Student: What is the target, and how does the starting design sit on it?

Tutor: The target is a response regulator from a Planctomycetota bacterium, possibly just one domain, and the binder is a nanobody. All structures and binding effects here are computed; no binder has been made or tested.

Student: So we have this target sequence: MAVSSRKVLVADDEADMRAFIQAALEDDGYQLITAANGEDALAKARAEHPDLVILDVQMPRKSGFEVFDDLRHDDATKAIPVIMLTAVKQRTGLGFSAKEMGDYYESEPEAFIDKPVDPDVLRDTVAKLLDK

And this starting nanobody, numbered sequentially rather than by an antibody scheme: QVQLVESGGGLVQAGGSLRLSCAASGITSDFYFMAWYRQDPGKQRALVARIFNSGGINYDDSVKGRFTISRDNAKNTVHLQMNSLKPEDTAVYYCNAIDQADEIMYWGQGTQVTVSS

This is the structural model for those sequences.
Amino acid sequence: MAVSSRKVLVADDEADMRAFIQAALEDDGYQLITAANGEDALAKARAEHPDLVILDVQMPRKSGFEVFDDLRHDDATKAIPVIMLTAVKQRTGLGFSAKEMGDYYESEPEAFIDKPVDPDVLRDTVAKLLDK
Amino acid sequence: QVQLVESGGGLVQAGGSLRLSCAASGITSDFYFMAWYRQDPGKQRALVARIFNSGGINYDDSVKGRFTISRDNAKNTVHLQMNSLKPEDTAVYYCNAIDQADEIMYWGQGTQVTVSS
Repeated sequence: MAVSSRKVLVADDEADMRAFIQAALEDDGYQLITAANGEDALAKARAEHPDLVILDVQMPRKSGFEVFDDLRHDDATKAIPVIMLTAVKQRTGLGFSAKEMGDYYESEPEAFIDKPVDPDVLRDTVAKLLDK
Repeated sequence: QVQLVESGGGLVQAGGSLRLSCAASGITSDFYFMAWYRQDPGKQRALVARIFNSGGINYDDSVKGRFTISRDNAKNTVHLQMNSLKPEDTAVYYCNAIDQADEIMYWGQGTQVTVSS
């Protein structure tokens, strides 16, 4: 199809994780934009208008939770789908359980992926959120 | 282990002020954020204000300029100063936080705020 490449912003403070995500997505034809911290991620989300943000929770100073909250409170970015990468394996969790989050959160991320990240899960999740 | 306990709710006349506090215990690290939500009977909980460990703050539009969230990091306590209260601010107010160490979201049991006209 002659559709321009979809832009995916990857925000993680660890270079190895950014490289891993880039490698996992390299064959799918996306334009990948990287950010090494939360401030850079916000700036690039506003400047580059990505079609999707992959957002690590554990970033120094401005965490992924804060970046997500800021994206949702800005009309220019609030519609961008977000995948959150968490350091904690699946939780019977008040915070991120889809049912309870839907009851208590104004807006929820479109997906949560536990670390260590399975590249097939990441690829499939990205494709689903971009092709809907 | 982590417990959040709200205090400071009560009955106040419209135009009045209240100060809510939420004390955290049993924590082993910092929180990603601490927040206040409120719930009217029969409705979903709605965000009032959130303060992040960075010092960043977000408010719901309905309370901007009237409510102030602040955090005492030494005591792991968050406060909500509520000024110029209106009857529509009547709700149960809940403290909420996500702990960095376990990434679990914790909720307090709530404190009632009632604003009479």

Tutor: Yes. The binder's Tyr32 and Phe33 in CDR1, Phe52 in CDR2 and Ile98 in CDR3 gather around the target's helical Phe65. CDR2 also faces that helix's acidic Glu66, Asp69 and Asp70. CDR3 reaches the target's loop residues Gln58, Ala87, Val88, Arg91 and Phe96, while the framework's Tyr37, Arg45 and Trp107 lie against the target's Tyr104.

Student: What does S54D do in CDR2?

Tutor: Predicted affinity decreases sharply. Ser54 hydrogen-bonds to the target's Glu66, whereas the mutant has no reliable pose. Aspartate cannot donate that bond and probably repels the glutamate.

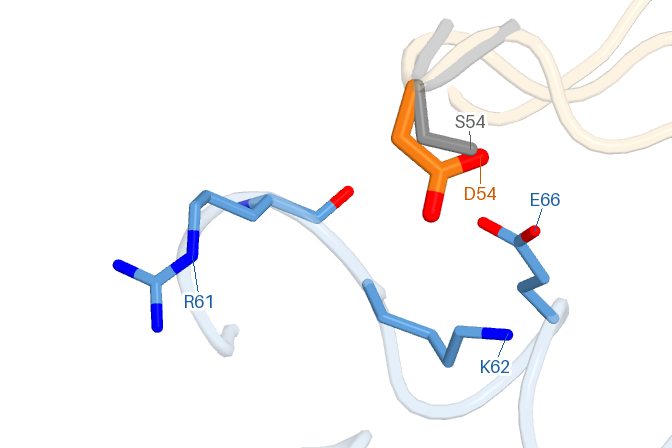
S54D laid onto the earlier pose, with the old side chain gray, the new one orange, and the target's Arg61, Lys62 and Glu66 blue. Here and below, any dashes link polar atoms that lie close in one sampled model; the text follows the consensus of the predictions, so the two can differ.

Student: And R50I, in the same loop?

Tutor: Predicted affinity is essentially unchanged. Arg50 lies against the target's Asp69 and forms a salt bridge with it, while isoleucine makes no lasting contact. That bridge apparently adds little net benefit here.

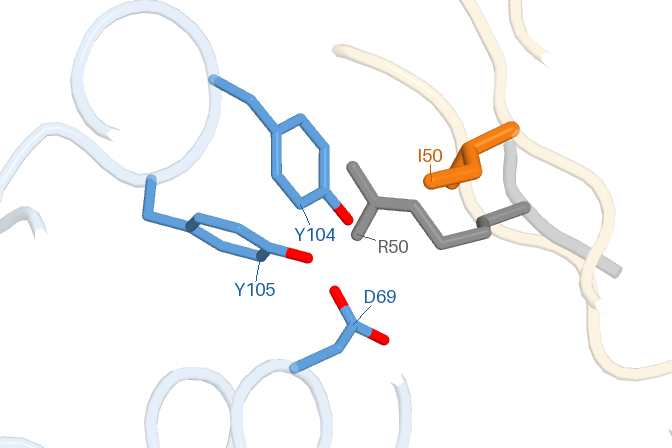
R50I with the target's Asp69, Tyr104 and Tyr105.

Student: What about F33S in CDR1?

Tutor: It is expected to hurt. Phe33 rests against the target's Phe65, and with serine the binder cannot be placed confidently. A small polar group probably leaves that hydrophobic ring poorly covered.

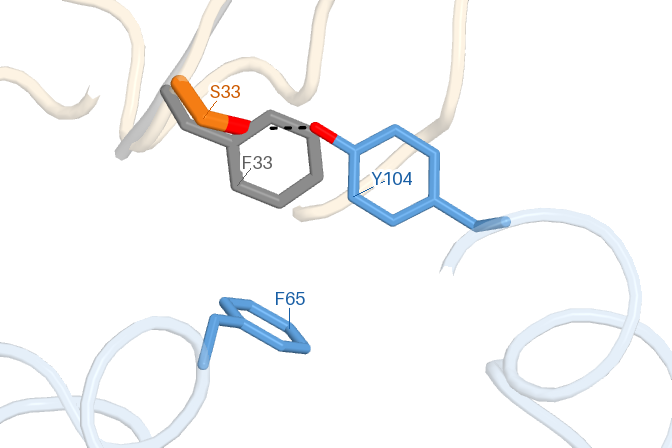
F33S beside the target's Phe65 and Tyr104.

Student: How does F52L fare?

Tutor: It is predicted to weaken binding. Phe52 spans the target's Phe65, Glu66 and Asp69; the leucine mutant's placement is uncertain. Leucine is hydrophobic too, so the broad, flat ring may be what matters.

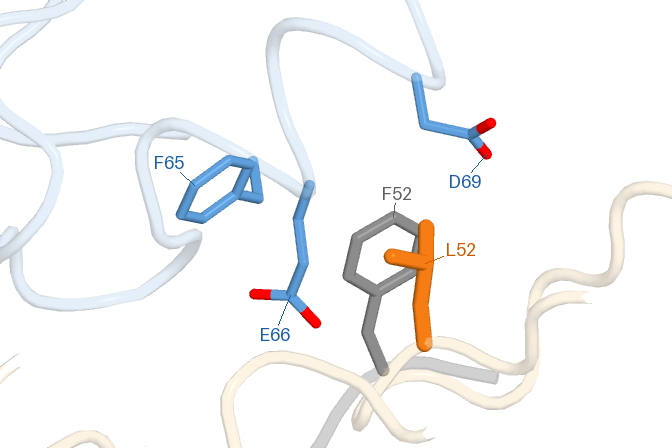
F52L with the target's Phe65, Glu66 and Asp69.

Student: What happens with S54Q?

Tutor: Predicted affinity decreases, and no dependable pose emerges. Glutamine can donate a hydrogen bond, but may be too long to reproduce serine's bond to the target's Glu66.

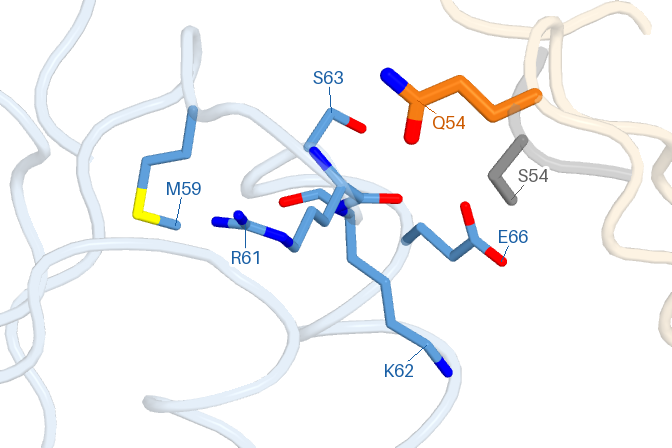
S54Q among the target's Met59, Arg61, Lys62, Ser63 and Glu66.

Student: And F52T?

Tutor: That is expected to hurt badly, and the model settles on no clear pose. Threonine is smaller and more polar than leucine, so it presumably replaces even less of the ring's contact with the target's Phe65 helix.

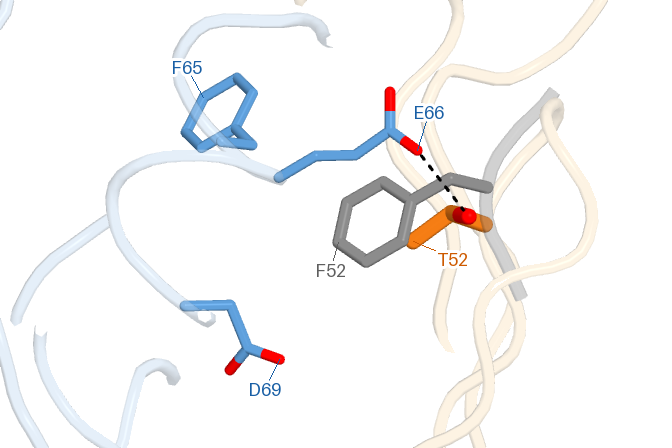
F52T against the target's Phe65, Glu66 and Asp69.

Student: In CDR3, what does E103A do?

Tutor: It is predicted to weaken binding. Glu103 hydrogen-bonds to the target's Gln58 and the backbone of Ala87, and leans on Val88. Alanine's side chain cannot form such bonds, which may explain why the pose becomes doubtful.

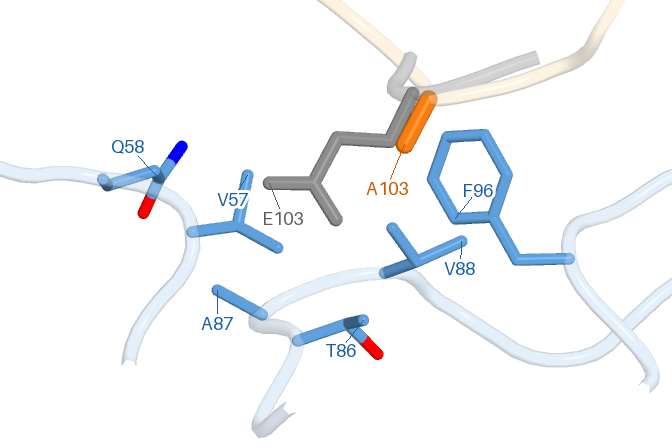
E103A with the target's Val57, Gln58, Thr86, Ala87, Val88 and Phe96.

Student: And E103W at the same position?

Tutor: Predicted affinity decreases steeply, again without a trustworthy pose. Tryptophan gives up the carboxylate too, and probably crowds the target's loops. Both substitutions suggest this spot suits a slender hydrogen-bond acceptor.

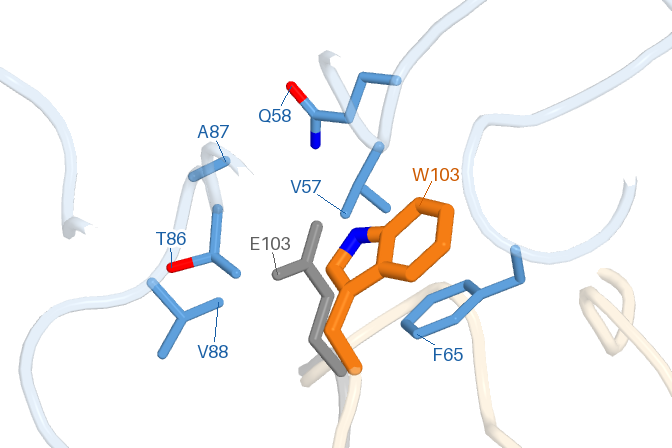
E103W laid onto the earlier pose, near the target's Val57, Gln58, Phe65, Thr86, Ala87 and Val88.

Student: Back in CDR2, how about S54K?

Tutor: It is expected to hurt. Lysine could in principle pair with the target's Glu66, yet no convincing pose appears. With aspartate, glutamine and lysine all falling short, serine's compact hydroxyl seems to matter more than complementary charge.

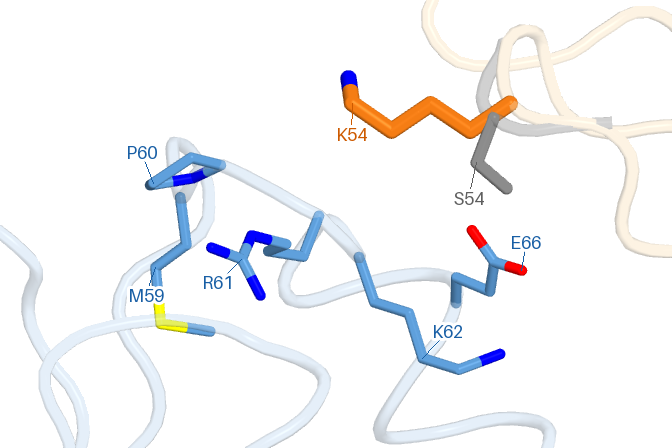
S54K near the target's Met59, Pro60, Arg61, Lys62 and Glu66.

Student: What does I98F do in CDR3?

Tutor: A large decrease in affinity is predicted. Ile98 nestles against the target's Phe65 and Phe96, while the mutant has no reliable placement. A rigid ring is probably the wrong size or shape for that space.

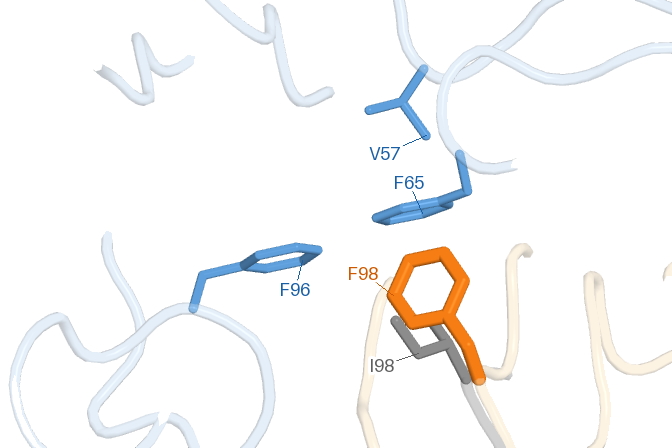
I98F laid onto the earlier pose, with the target's Val57, Phe65 and Phe96.

Student: What about F52Y?

Tutor: It is predicted to strengthen binding. Tyrosine keeps the ring's contacts with the target's Phe65, Glu66 and Asp69, and adds a hydrogen bond to Asp69, the likely source of the gain. Elsewhere, the binder's Arg50 now meets the target's Tyr105, and the binder's Met105 leaves the target's Met101. This mutant becomes the running best.

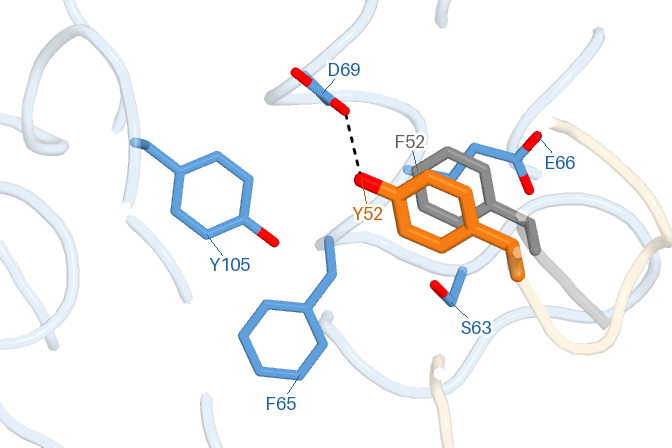
F52Y with the target's Ser63, Phe65, Glu66, Asp69 and Tyr105.

Student: On that background, what does G56D do in CDR2?

Tutor: Predicted affinity decreases. Gly56 only grazes the target's Glu66. Aspartate gains a salt bridge with the target's Lys62 but also presses against Glu66, like charge against like. That repulsion, or the loss of glycine's flexibility, may outweigh the bridge.

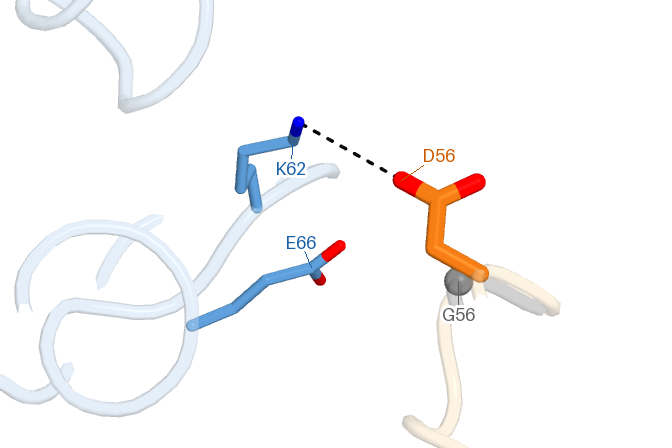
G56D beside the target's Lys62 and Glu66.

Student: And Y52E?

Tutor: It is predicted to weaken binding greatly, and the pose becomes uncertain. Glutamate removes both the ring and the hydroxyl that bonds to the target's Asp69, and would probably be repelled by Glu66 and Asp69 as well.

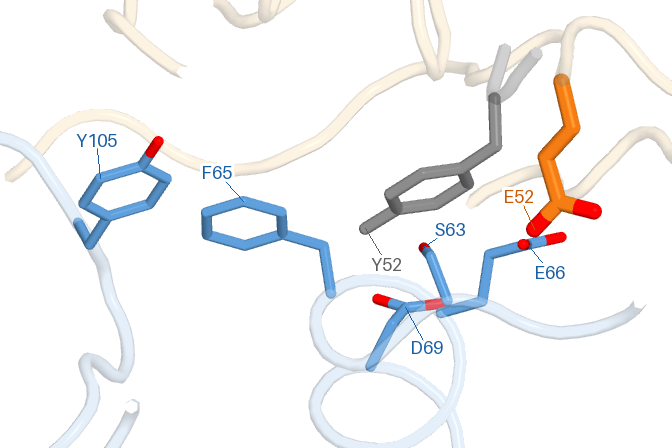
Y52E with the target's Ser63, Phe65, Glu66, Asp69 and Tyr105.

Student: How does N58R fare, further along CDR2?

Tutor: Predicted affinity increases substantially. In the running best, Asn58 hydrogen-bonds to the target's Asp69. Arginine forms salt bridges with Asp69 and Asp70 and lies against His73, so its reach and positive charge seem well matched to this acidic face. The binder's Glu103 also picks up the target's Thr86, and the target's Phe96 trades contact with Ile98 for contact with Trp107. The running best now carries F52Y and N58R.

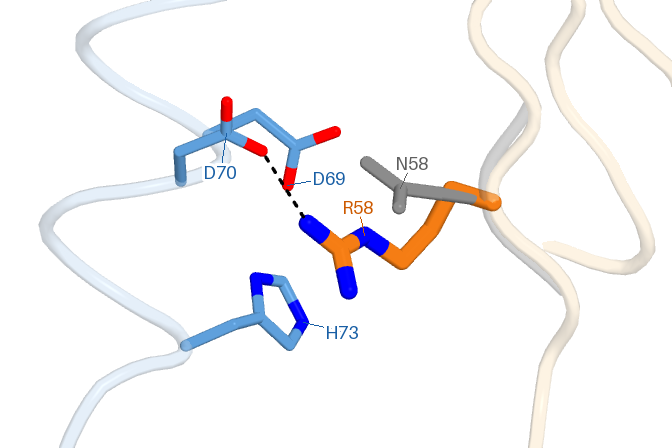
N58R with the target's Asp69, Asp70 and His73.

Student: What about D99E in CDR3?

Tutor: It is expected to make little difference. Neither acid holds a steady contact with the target. The binder's Ala101 gains a backbone hydrogen bond to the target's Lys89, while the new contacts of Glu103 and Trp107 disappear. Asp99 stays.

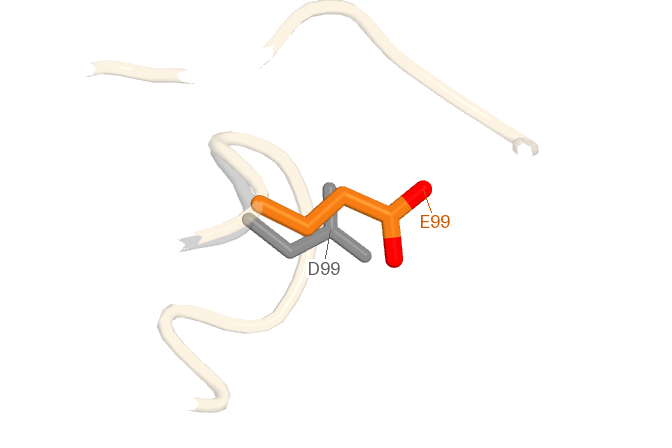
D99E, with no target residue close enough to draw.

Student: And R58S?

Tutor: That is expected to hurt. Serine merely brushes the target's Asp69 and His73, the salt bridges vanish, and the binder's Glu103 loses the target's Thr86. This supports the idea that position 58 benefits from length and positive charge.

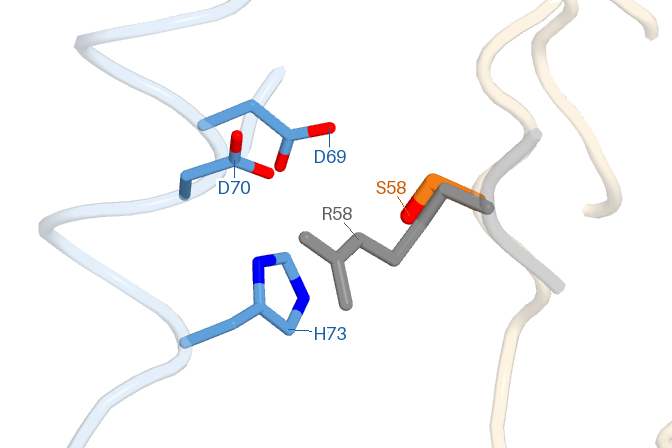
R58S with the target's Asp69, Asp70 and His73.

Student: What does M105E do in CDR3?

Tutor: Predicted affinity hardly moves. In the running best, Met105 touches the target's Phe96 and Met101 and shares a backbone hydrogen bond with Phe96; glutamate keeps no steady contact. The binder's Trp107 also loses Phe96, while Glu103 regains its bond to the target's Gln58. The contacts don't readily explain why so little changes overall. Met105 stays.

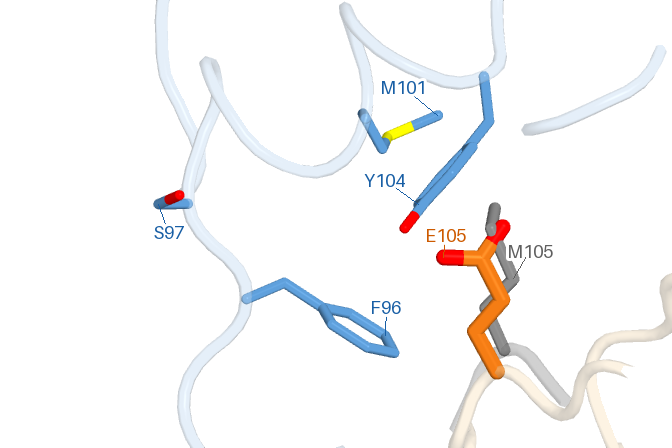
M105E with the target's Phe96, Ser97, Met101 and Tyr104.

Student: Which design is best overall?

Tutor: The one with F52Y and N58R. It is predicted to bind far more strongly than the start, though its modelled interface is only moderately confident. Its sequence is: QVQLVESGGGLVQAGGSLRLSCAASGITSDFYFMAWYRQDPGKQRALVARIYNSGGIRYDDSVKGRFTISRDNAKNTVHLQMNSLKPEDTAVYYCNAIDQADEIMYWGQGTQVTVSS

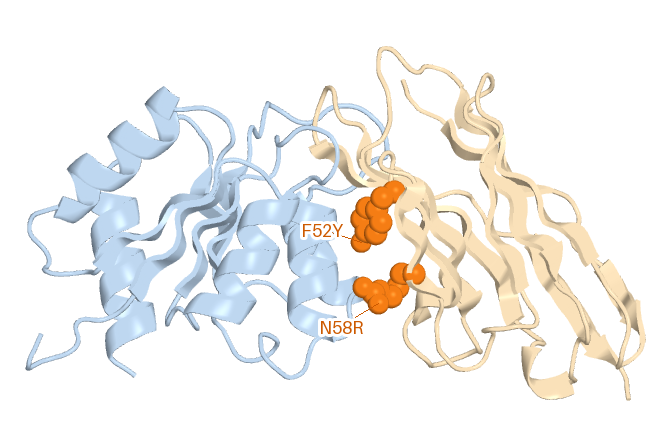
The final complex, with the target pale blue, the binder pale orange and the side chains that differ from the start as orange spheres.

Student: So what does this target want from a binder?

Tutor: The predictions favor close hydrophobic packing around the target's Phe65, with a ring at binder position 33 and the more compact isoleucine at 98. Along the acidic helix they favor well-placed donors: a small serine at 54 for Glu66, tyrosine at 52 to cover Phe65 and bond to Asp69, and a long, positive arginine at 58 for Asp69 and Asp70. Glutamate at 103 suits the target's loop around Ala87. The framework's contacts with the target's Tyr104 persist, though no substitution probes them, and binder positions 50, 99 and 105 tolerate the changes tried.

Student: And what should a design avoid?

Tutor: The predictions disfavor acids at binder positions 52, 54 and 56, near the target's Glu66. They also disfavor losing the rings at 33 and 52, lengthening 54, shortening 58 or 103, and putting bulky aromatics at 98 or 103.